The starting design is an 88-residue helical minibinder directed at UDP-2,4-diacetamido-2,4,6-trideoxy-beta-L-altropyranose hydrolase from Lachnospiraceae. All structures and outcomes here are computed predictions, untested by experiment.

Target sequence: MLYIRADGNANIGMGHVMRCLSVAEAASEKGQELIFLTADEGCRDMIEERGFCVAVLGTDYKDMMSELPLLENQLNKAKDILLVDSYQVSVEYYRALRNLVRVACFEDMGTAYPVNLLINYNLYGPQLAGCYQAQKQEDKGIDRYPDNVLLGVEYMPLRKAFQVPSPYQVKDKVTDVIITTGGSDPYFAAAALTDAFLEDDFLAEQKLQCHLISGPFNSFADALKSKYGTYENVTIHENVKDMRGLLLRSDVVVSATGSTIYEVSSLGVPMIAFYFAENQRQGAEALEQLTDIVNAGCFAENADAVTGRAVKALQKCIRQKAYRELLHEQEKRLVDGKGALRIAEQLIRLAGGNRCL

Starting binder sequence: SDKQREFQTKVVENAIELVEKKLKKEEKNASGKEKKRVKKLIKRFKKIVKEFEKYVKYAEKNGDKISDREFRKKLWKFYEKLEELYNA

Here is the predicted structure of the unmutated complex.
């Protein structure tokens, strides 16, 4: 049995649950039975809506040690594997957990844990390889390092819609531009970018259709509709159920460097990137090193510089089909949509108990 | 720009309305310890609204002394506080 331990709530968001759902969908397609374990009821409905069973532990997600007795009663060391996705973990937690079950974990920050499989799928993950193994001979006996690691964007777990081959082809003309900030819109970036595109003389002449994607919190959607309601060339998309379809119909995507850039990359839609704050800088810089995607910069630091660079990048995309074709090829090589499958195959292998890698 | 500041102000005003509606509903339905929790949230909400209204008045009178960057950051901070209350 595959068990998946993750939580989602207002304090930590839904990111853990969402990436775990992507792996669960891939494992389920391979015929693997699985159950989610959550501390509380907060994300049960979301998980069950995707067709997965949930067992609620009735614990405090901030005290991961407290759940160990409950896990011992639930798990079979010989047959089961547990995937854990939490920032509330410690080396002590994983040492104890590993005595109960075979363990895999997601990790994002270069902190080593004594698990059977550690997964850091971020663009910068391979740069942290040294963090996950003993660097000195005297440290090799310390029980804090994983047995195996999966590092890099080839393991990027995309949701089911993005796990299929992309039919995208670069068009001769740029007409449809998507502006997306992910789940929220820190520093009011969507309106700032849209206004900069509408106010630029060259871009105004191109008769672009601007598509803004509004998140689920209603205060932005109503304000955006009020602001752009008289513009025939601005569309506010709310509650998008077919994000893949929307992206495939676009010519350029202007996106924050969150999880959305990997969805766009897997489709190969030419992209312009930016980020909001320091904690995103490492991913944005890695993207810039690996591709010719423009990184317009940090919105919190200097919004005018970001919008100015985004305008110039969009002008280049419009003028140069060859540049859009280059981005298309680089993006598809970067993310192929099979990362969740690769993770699921490794978890299924560990669940079988016949390979200790 | 004045258009950007108007938009940002409108977003925060919309968020105030959403939080006010939610807290009013929770106060009506609350009892016991829940009532004390909701009363604390309402007190925090009223303080945020008062600070927001004071800042907007200050910015209207001193617009030339406040950069668009400073205004944007300040308004985003108000929005974050309101979102926190909404999800509390």
């Amino acid at each position: 049995m595959l068990y998946i331990r993750a939580d989602g709530n207002a304090n930590i968001g839904m990111g853990h649950v969402m990436r775990c759902l992507s792996v669960a969908e891939a494992a389920s397609e391979k015929g693997q039975e699985l159950i989610f374990l959550t501390a509380d009821e907060g994300c049960r409905d979301m998980i069950e809506e995707r067709g997965f069973c949930v067992a609620v532990l009735g614990t405090d997600y901030k005290d991961m040690m407290s759940e160990l007795p409950l896990l011992e009663n639930q798990l079979n060391k010989a047959k089961d594997i547990l995937l854990v996705d939490s920032y509330q973990v410690s080396v002590e937690y994983y040492r104890a957990l590993r005595n109960l079950v075979r363990v895999a974990c997601f990790e994002d920050m270069g902190t080593a844990y004594p698990v059977n499989l550690l997964i850091n799928y971020n663009l910068y993950g391979p740069q942290l390889a040294g963090c996950y193994q003993a660097q000195k001979q005297e440290d090799k006996g310390i029980d804090r390092y994983p047995d195996n690691v999966l590092l890099g964007v080839e393991y990027m777990p995309l949701r089911k819609a993005f796990q299929v081959p992309s039919p995208y082809q670069v068009k001769d003309k740029v007409t449809d531009v998507i502006i997306t900030t992910g789940g929220s819109d820190p520093y009011f970036a969507a309106a700032a970018l849209t206004d900069a595109f509408l106010e630029d003389d060259f871009l105004a002449e191109q008769k672009l259709q601007c598509h803004l994607i509004s998140g689920p919190f209603n205060s932005f959607a109503d304000a955006l509709k009020s602001k752009y309601g008289t513009y025939e060339n601005v569309t506010i998309h709310e509650n998008v159920k077919d994000m893949r379809g929307l992206l495939l119909r676009s010519d350029v995507v202007v996106s924050a460097t969150g999880s959305t850039i990997y969805e766009v990359s897997s489709l190969g839609v030419p992209m312009i990137a930016f980020y909001f704050a320091e904690n995103q800088r490492q991913g944005a810089e890695a993207l810039e090193q690996l591709t010719d995607i423009v990184n317009a910069g940090c919105f919190a630091e200097n919004a005018d510089a970001v919008t100015g660079r985004a305008v110039k990048a969009l002008q280049k995309c419009i003028r140069q089909k060859a540049y859009r074709e280059l981005l298309h090829e680089q993006e598809k090589r970067l993310v192929d949509g099979k990362g969740a499958l690769r993770i699921a195959e490794q978890l299924i292998r560990l669940a079988g108990g016949n390979r200790c890698l | 720009s004045d258009k950007q500041r108007e938009f940002q102000t409108k977003v925060v005003e919309n968020a105030i309305e959403l939080v006010e509606k939610k807290l009013k509903k929770e106060e009506k339905n609350a009892s016991g310890k829940e009532k004390k929790r909701v009363k604390k949230l309402i007190k925090r909400f009223k303080k945020i609204v008062k600070e927001f209204e004071k800042y907007v008045k200050y910015a209207e009178k001193n617009g030339d002394k406040i950069s668009d960057r400073e205004f944007r950051k300040k308004l985003w901070k108000f929005y974050e506080k309101l979102e926190e209350l909404y999800n509390a």

The binder rests on the target through helices 1 and 3. On helix 1, Phe7 lies among target Phe188, Ala191, Ala223, Leu224 and Lys227, while Val11 meets target Phe188 and Phe220. On helix 3, Trp76 covers the target loop from Asp185 to Phe188, and Arg69 and Arg72 hydrogen-bond to the target backbone.

All edits are in the binder, and residues numbered above 88 belong to the target. Each variant is built from and compared with the reference, the best design so far.

## Variant 1: p.Arg72Phe and p.Lys73Ile

Per the model, binding after p.Arg72Phe and p.Lys73Ile falls far below the reference. Binder Arg72 originally hydrogen-bonds to the backbone of target Tyr187 and lies against Tyr187 and Ala303, while Lys73 only grazes the target. The variant cannot be placed reliably, so its contacts are unknown. Phenylalanine has no side-chain donor to replace the hydrogen bond, which may contribute to the loss.

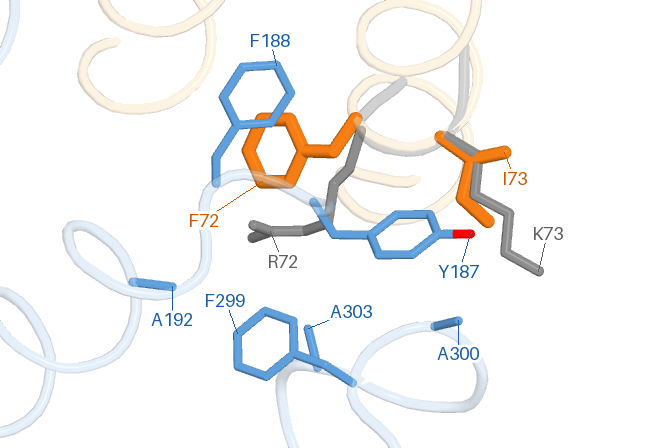
p.Arg72Phe and p.Lys73Ile are overlaid on the reference pose, with old side chains gray, new ones orange and target residues, including Tyr187, Ala300 and Ala303, blue. These views use one predicted model apiece and draw its polar contacts as dashes; the text counts only contacts that most of the models share.

## Variant 2: p.Ala15Tyr and p.Tyr79Trp

With p.Ala15Tyr and p.Tyr79Trp, the predicted grip on the target loosens greatly. In the reference, binder Ala15 brushes target Ser219, and Tyr79 hydrogen-bonds to that serine while resting on Phe217 and Phe220. No dependable pose emerges. Both edits add bulk beside the same loop, so crowding is plausible, as is a cost from losing the Tyr79 hydroxyl.

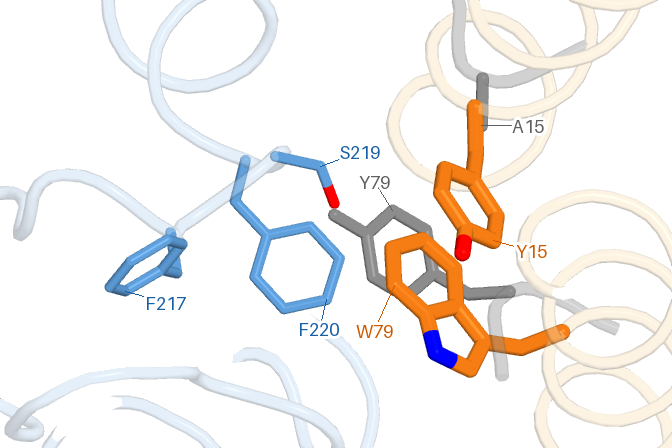
p.Ala15Tyr and p.Tyr79Trp are shown beside target Phe217, Ser219 and Phe220.

## Variant 3: p.Val11Met and p.Arg72Asp

For p.Val11Met with p.Arg72Asp, the prediction is much weaker binding. The binder's position becomes uncertain. Methionine may be too long for the space valine fills against target Phe188 and Phe220, and the short, acidic aspartate cannot reproduce arginine's bond to the Tyr187 backbone. Either edit could be responsible.

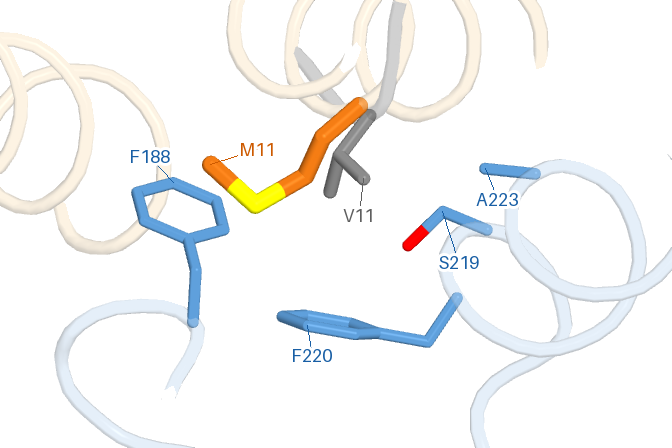
p.Val11Met is overlaid on the reference pose near target Phe188, Phe220 and Ala223.

## Variant 4: p.Gln8Arg and p.Trp76Tyr

When p.Gln8Arg and p.Trp76Tyr are modelled, the complex is strongly destabilized. In the reference, binder Gln8 leans on target Phe188, and Trp76 spans Asp185, Pro186, Tyr187, Phe188 and Phe220. Without a trustworthy new pose, the explanation is tentative: tyrosine may cover too little of this patch, and arginine brings a charge beside a nonpolar ring.

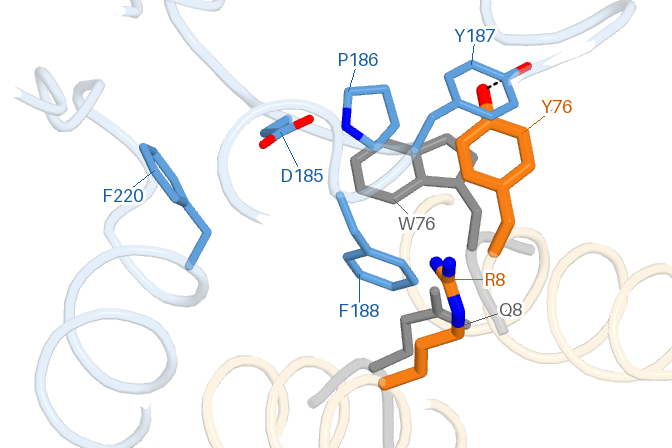
p.Gln8Arg and p.Trp76Tyr are shown with target Asp185 to Phe188 and Phe220.

## Variant 5: p.Gln4Tyr and p.Ala15Gln

Carrying p.Gln4Tyr and p.Ala15Gln, the binder is expected to bind far worse than the reference. The edits replace a glutamine that hydrogen-bonds to target Asp195 and enlarge the alanine beside target Ser219. The new contacts are unresolved. As in variant 2, position 15 may lack room, although the rigid ring at position 4 could also fit poorly.

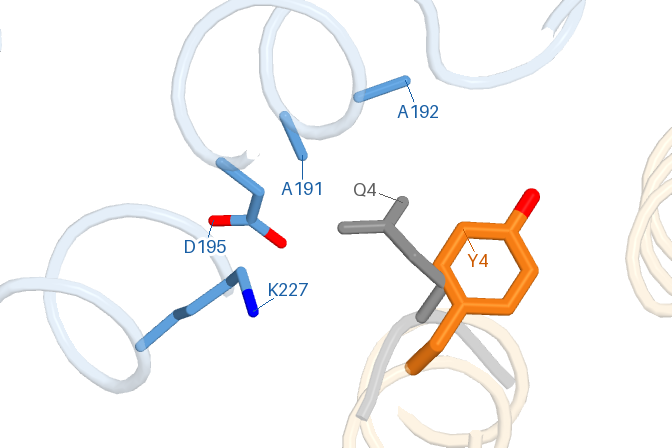
p.Gln4Tyr is overlaid on the reference pose near target Ala191, Ala192, Asp195 and Lys227.

## Variant 6: p.Val11Ala and p.Gly63Pro

After p.Val11Ala and p.Gly63Pro, computed binding moves downward. Binder Ala11 still touches target Phe188 but no longer reaches Phe220, and the bond from Gln4 to target Asp195 disappears. Reduced hydrophobic packing is a reasonable explanation. Position 63, in helix 2, has no persistent target contact before or after, but proline could distort the binder's fold.

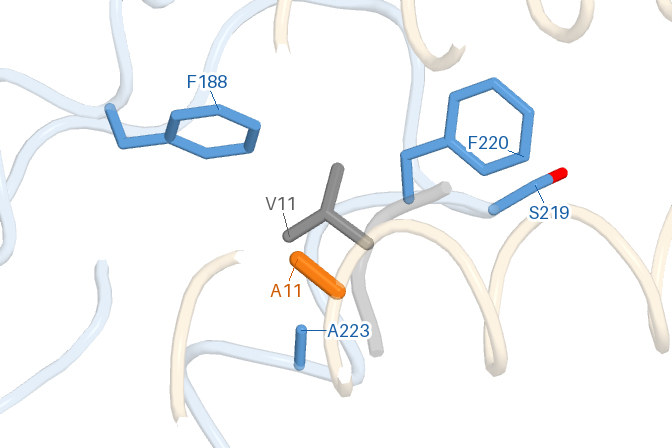
p.Val11Ala is shown with target Phe188, Ser219, Phe220 and Ala223.

## Variant 7: p.Phe7Val and p.Leu75Phe

The modelled grip of the variant with p.Phe7Val and p.Leu75Phe loosens sharply. No credible arrangement of the complex results. Valine probably underfills the site that binder Phe7 occupies by target Ala191, Ala223 and Leu224. A ring at position 75 may also crowd target Phe188, where leucine sits in the reference.

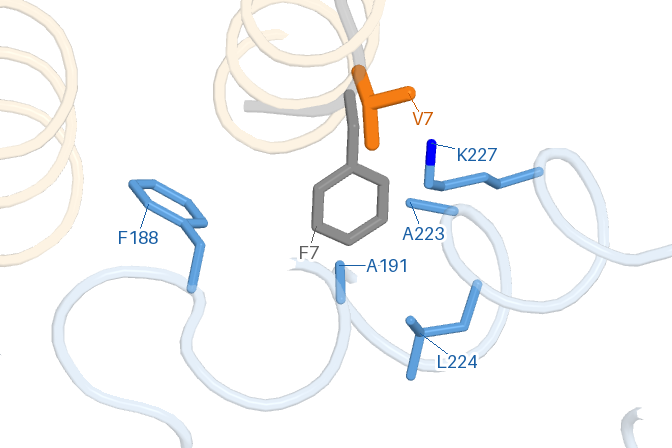
p.Phe7Val is overlaid on the reference pose among target Phe188, Ala191, Ala223, Leu224 and Lys227.

## Variant 8: p.Lys3Trp and p.Leu18Ser

For p.Lys3Trp with p.Leu18Ser, the model calls binding greatly weakened, so the starting design remains the reference. There, binder Lys3 skims target Lys227, and Leu18 lies along target Phe217, Asn218 and Ser219. The variant has no reliable placement. Serine may give up useful nonpolar contact, or the bulky tryptophan may be hard to accommodate.

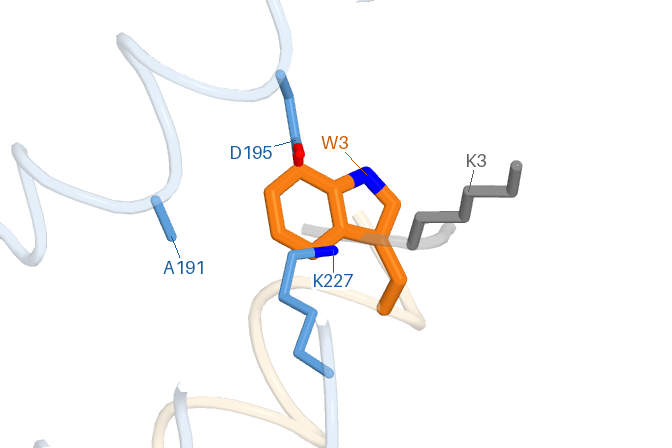
p.Lys3Trp is shown near target Ala191, Asp195 and Lys227.

## Variant 9: p.Gln4Met and p.Asn14Tyr

When p.Gln4Met and p.Asn14Tyr are modelled, the complex is stabilized, and this variant becomes the reference. Binder Met4 trades the hydrogen bond to target Asp195 for contact with Ala191 and Ala192, whose methyl groups suit a flexible, nonpolar chain. Tyr14 gives up asparagine's bond to the target Ser219 backbone but stretches across Ser219, Asp222, Ala223 and Ser226.

Elsewhere, binder Phe7 gains target Phe220 and Val11 gains Ala223, while Leu75 leaves Phe188. Arg72 releases Ala303 and shifts its backbone bond from Tyr187 to Pro186. Broader packing may outweigh the lost hydrogen bonds, though neither edit can be credited alone.

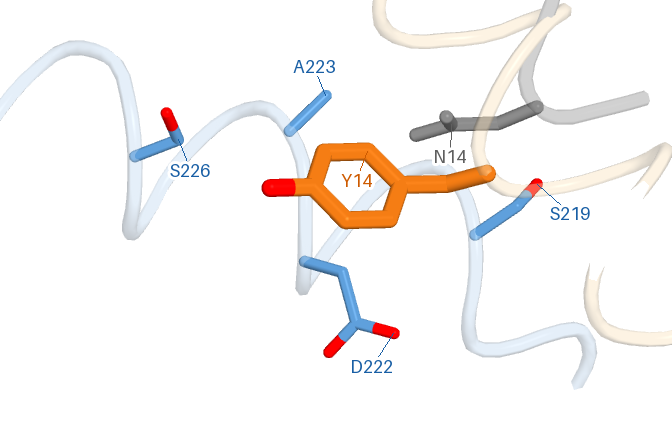
p.Asn14Tyr is shown with target Ser219, Asp222, Ala223 and Ser226.

## Variant 10: p.Lys10Ile and p.Arg72Phe

Carrying p.Lys10Ile and p.Arg72Phe, the binder is predicted to bind far worse than the reference. Before the edits, Lys10 hardly meets target Ala223, whereas Arg72 bonds to the Pro186 backbone and rests on Tyr187 and Phe188. The new pose is undetermined. Another large loss on replacing Arg72 suggests that its reach and donor groups matter, although a second edit accompanies it each time.

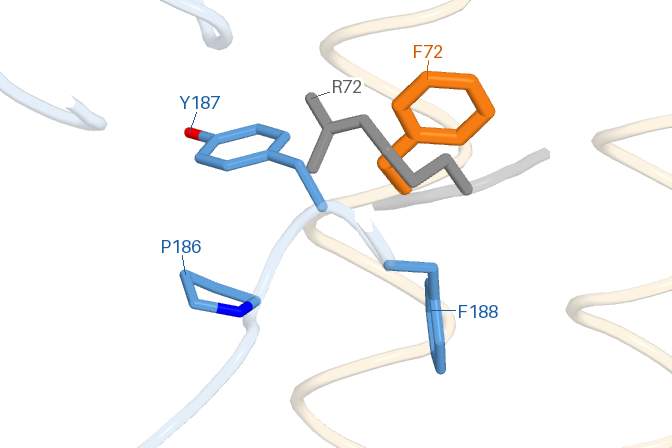
p.Arg72Phe is shown beside target Pro186, Tyr187 and Phe188.

## Variant 11: p.Gln8Met and p.Arg69Gln

Per the model, binding after p.Gln8Met and p.Arg69Gln moves upward, and both edits are carried forward. Binder Met8 keeps the contact with target Phe188, now with a nonpolar side chain. Arg69 bonds to the backbone of target Ala300 and Glu301; Gln69 instead bonds to that of Phe299, Ala300 and Ala303 and nestles against Glu301 and Asn302. Its amide can both donate and accept hydrogen bonds, which may suit this loop.

Binder Arg72 also recovers its Tyr187 bond and Ala303 contact, and Met4 reaches Asp195. Phe7 loses target Phe188 and Phe220, and Val11 loses Ala223. The share of each edit in the gain is unknown.

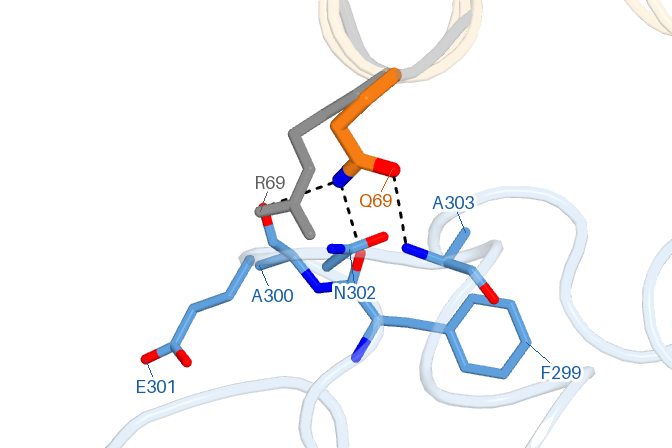
p.Arg69Gln is shown by target Phe299 to Ala303, with the previous binder overlaid on the new pose.

## Variant 12: p.Lys10Leu and p.Leu18Phe

With p.Lys10Leu and p.Leu18Phe, the predicted grip stays about the same, and the reference is retained. Neither original residue holds a steady target contact in this reference. Binder Phe18 now lies against target Phe217, Asn218 and Ser219, Leu10 grazes Ala223 and Ser226, and Val11 regains Ala223. The added contact brings no evident benefit.

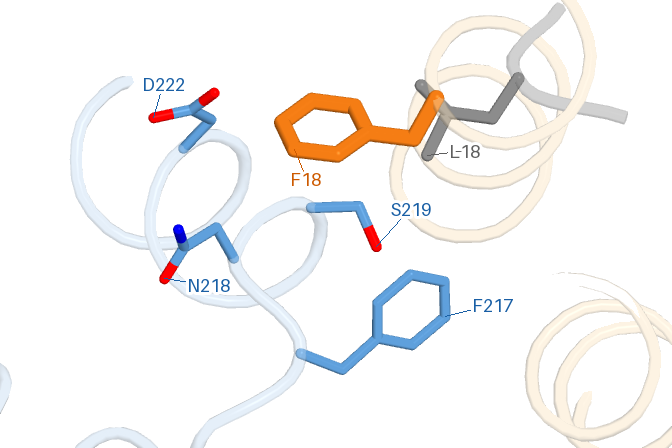
p.Leu18Phe is shown with target Phe217, Asn218, Ser219 and Asp222.

## Variant 13: p.Phe7Met and p.Leu75Gln

For p.Phe7Met with p.Leu75Gln, computed binding is far weaker. In the reference, binder Phe7 contacts target Ala191, Ala223, Leu224 and Lys227, and Leu75 touches Phe188. The model cannot settle on a pose for the variant. Together with variant 7, this suggests a need for the ring at position 7, the aliphatic shape of leucine at 75, or both.

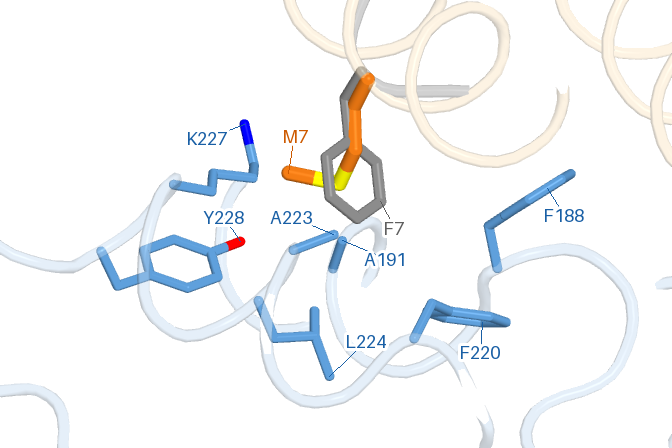
p.Phe7Met is overlaid on the reference pose near target Phe188, Ala191, Ala223, Leu224 and Lys227.

## Variant 14: p.Leu18Phe and p.Lys73Ile

When p.Leu18Phe and p.Lys73Ile are modelled, the complex is stabilized, and both edits are kept. Binder Phe18 reaches target Ser219, where leucine makes no lasting contact. Ile73 only brushes target Tyr187 and Ala300, whereas lysine lies against Tyr187. These contacts do not readily explain the gain. Variant 12, which shares Phe18, hints at a role for Ile73 or the pairing, and the tolerance of Ile73 here points toward p.Arg72Phe as the liability in variant 1.

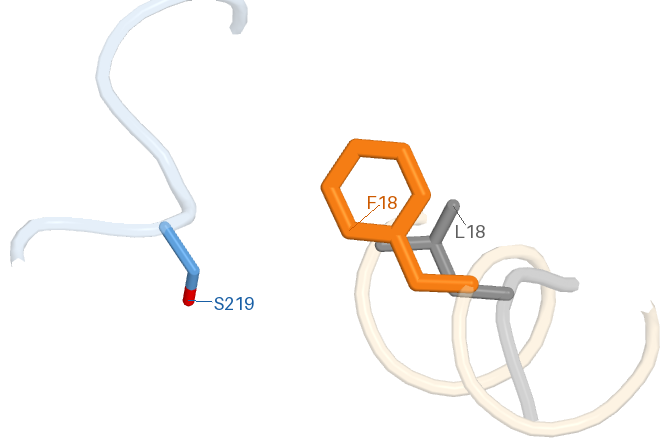
p.Leu18Phe is shown beside target Ser219.

## The resulting design

Variant 14 is the best overall, with predicted binding far better than that of the starting design. It carries p.Gln4Met, p.Gln8Met, p.Asn14Tyr, p.Leu18Phe, p.Arg69Gln and p.Lys73Ile, and its interface is modelled with confidence.

Final binder sequence: SDKMREFMTKVVEYAIEFVEKKLKKEEKNASGKEKKRVKKLIKRFKKIVKEFEKYVKYAEKNGDKISDQEFRIKLWKFYEKLEELYNA

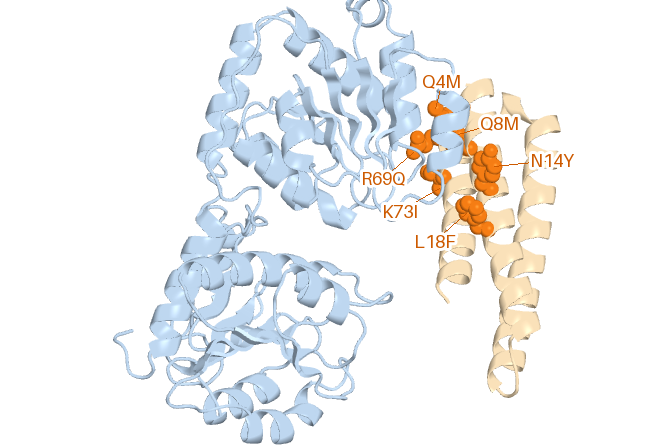
The whole final complex is shown with the target pale blue, the binder pale orange and side chains that differ from the start as orange spheres.

The predictions favor a binder that covers target Phe188, Phe220 and the adjoining helices with closely fitted hydrophobic side chains: aromatic Phe7, Trp76 and Tyr79, and aliphatic Val11 and Leu75. Around this core, they favor flexible methionines at 4 and 8, rings at 14 and 18, and isoleucine at 73, each supported only as part of a pair. The favored polar anchors are binder Gln69 and Arg72, bonded to target loop backbone, with further hydrogen bonds from Tyr79 to target Ser219 and Lys10 to target Ser226. Binder Asp68 lies near the like-charged target Asp304, a possible repulsion that remains untested.

With the same caution about paired edits, the predictions argue against replacing Arg72, shrinking Phe7 or Trp76, resizing Val11, making Leu75 aromatic or polar, and adding bulk at binder positions 15 and 79.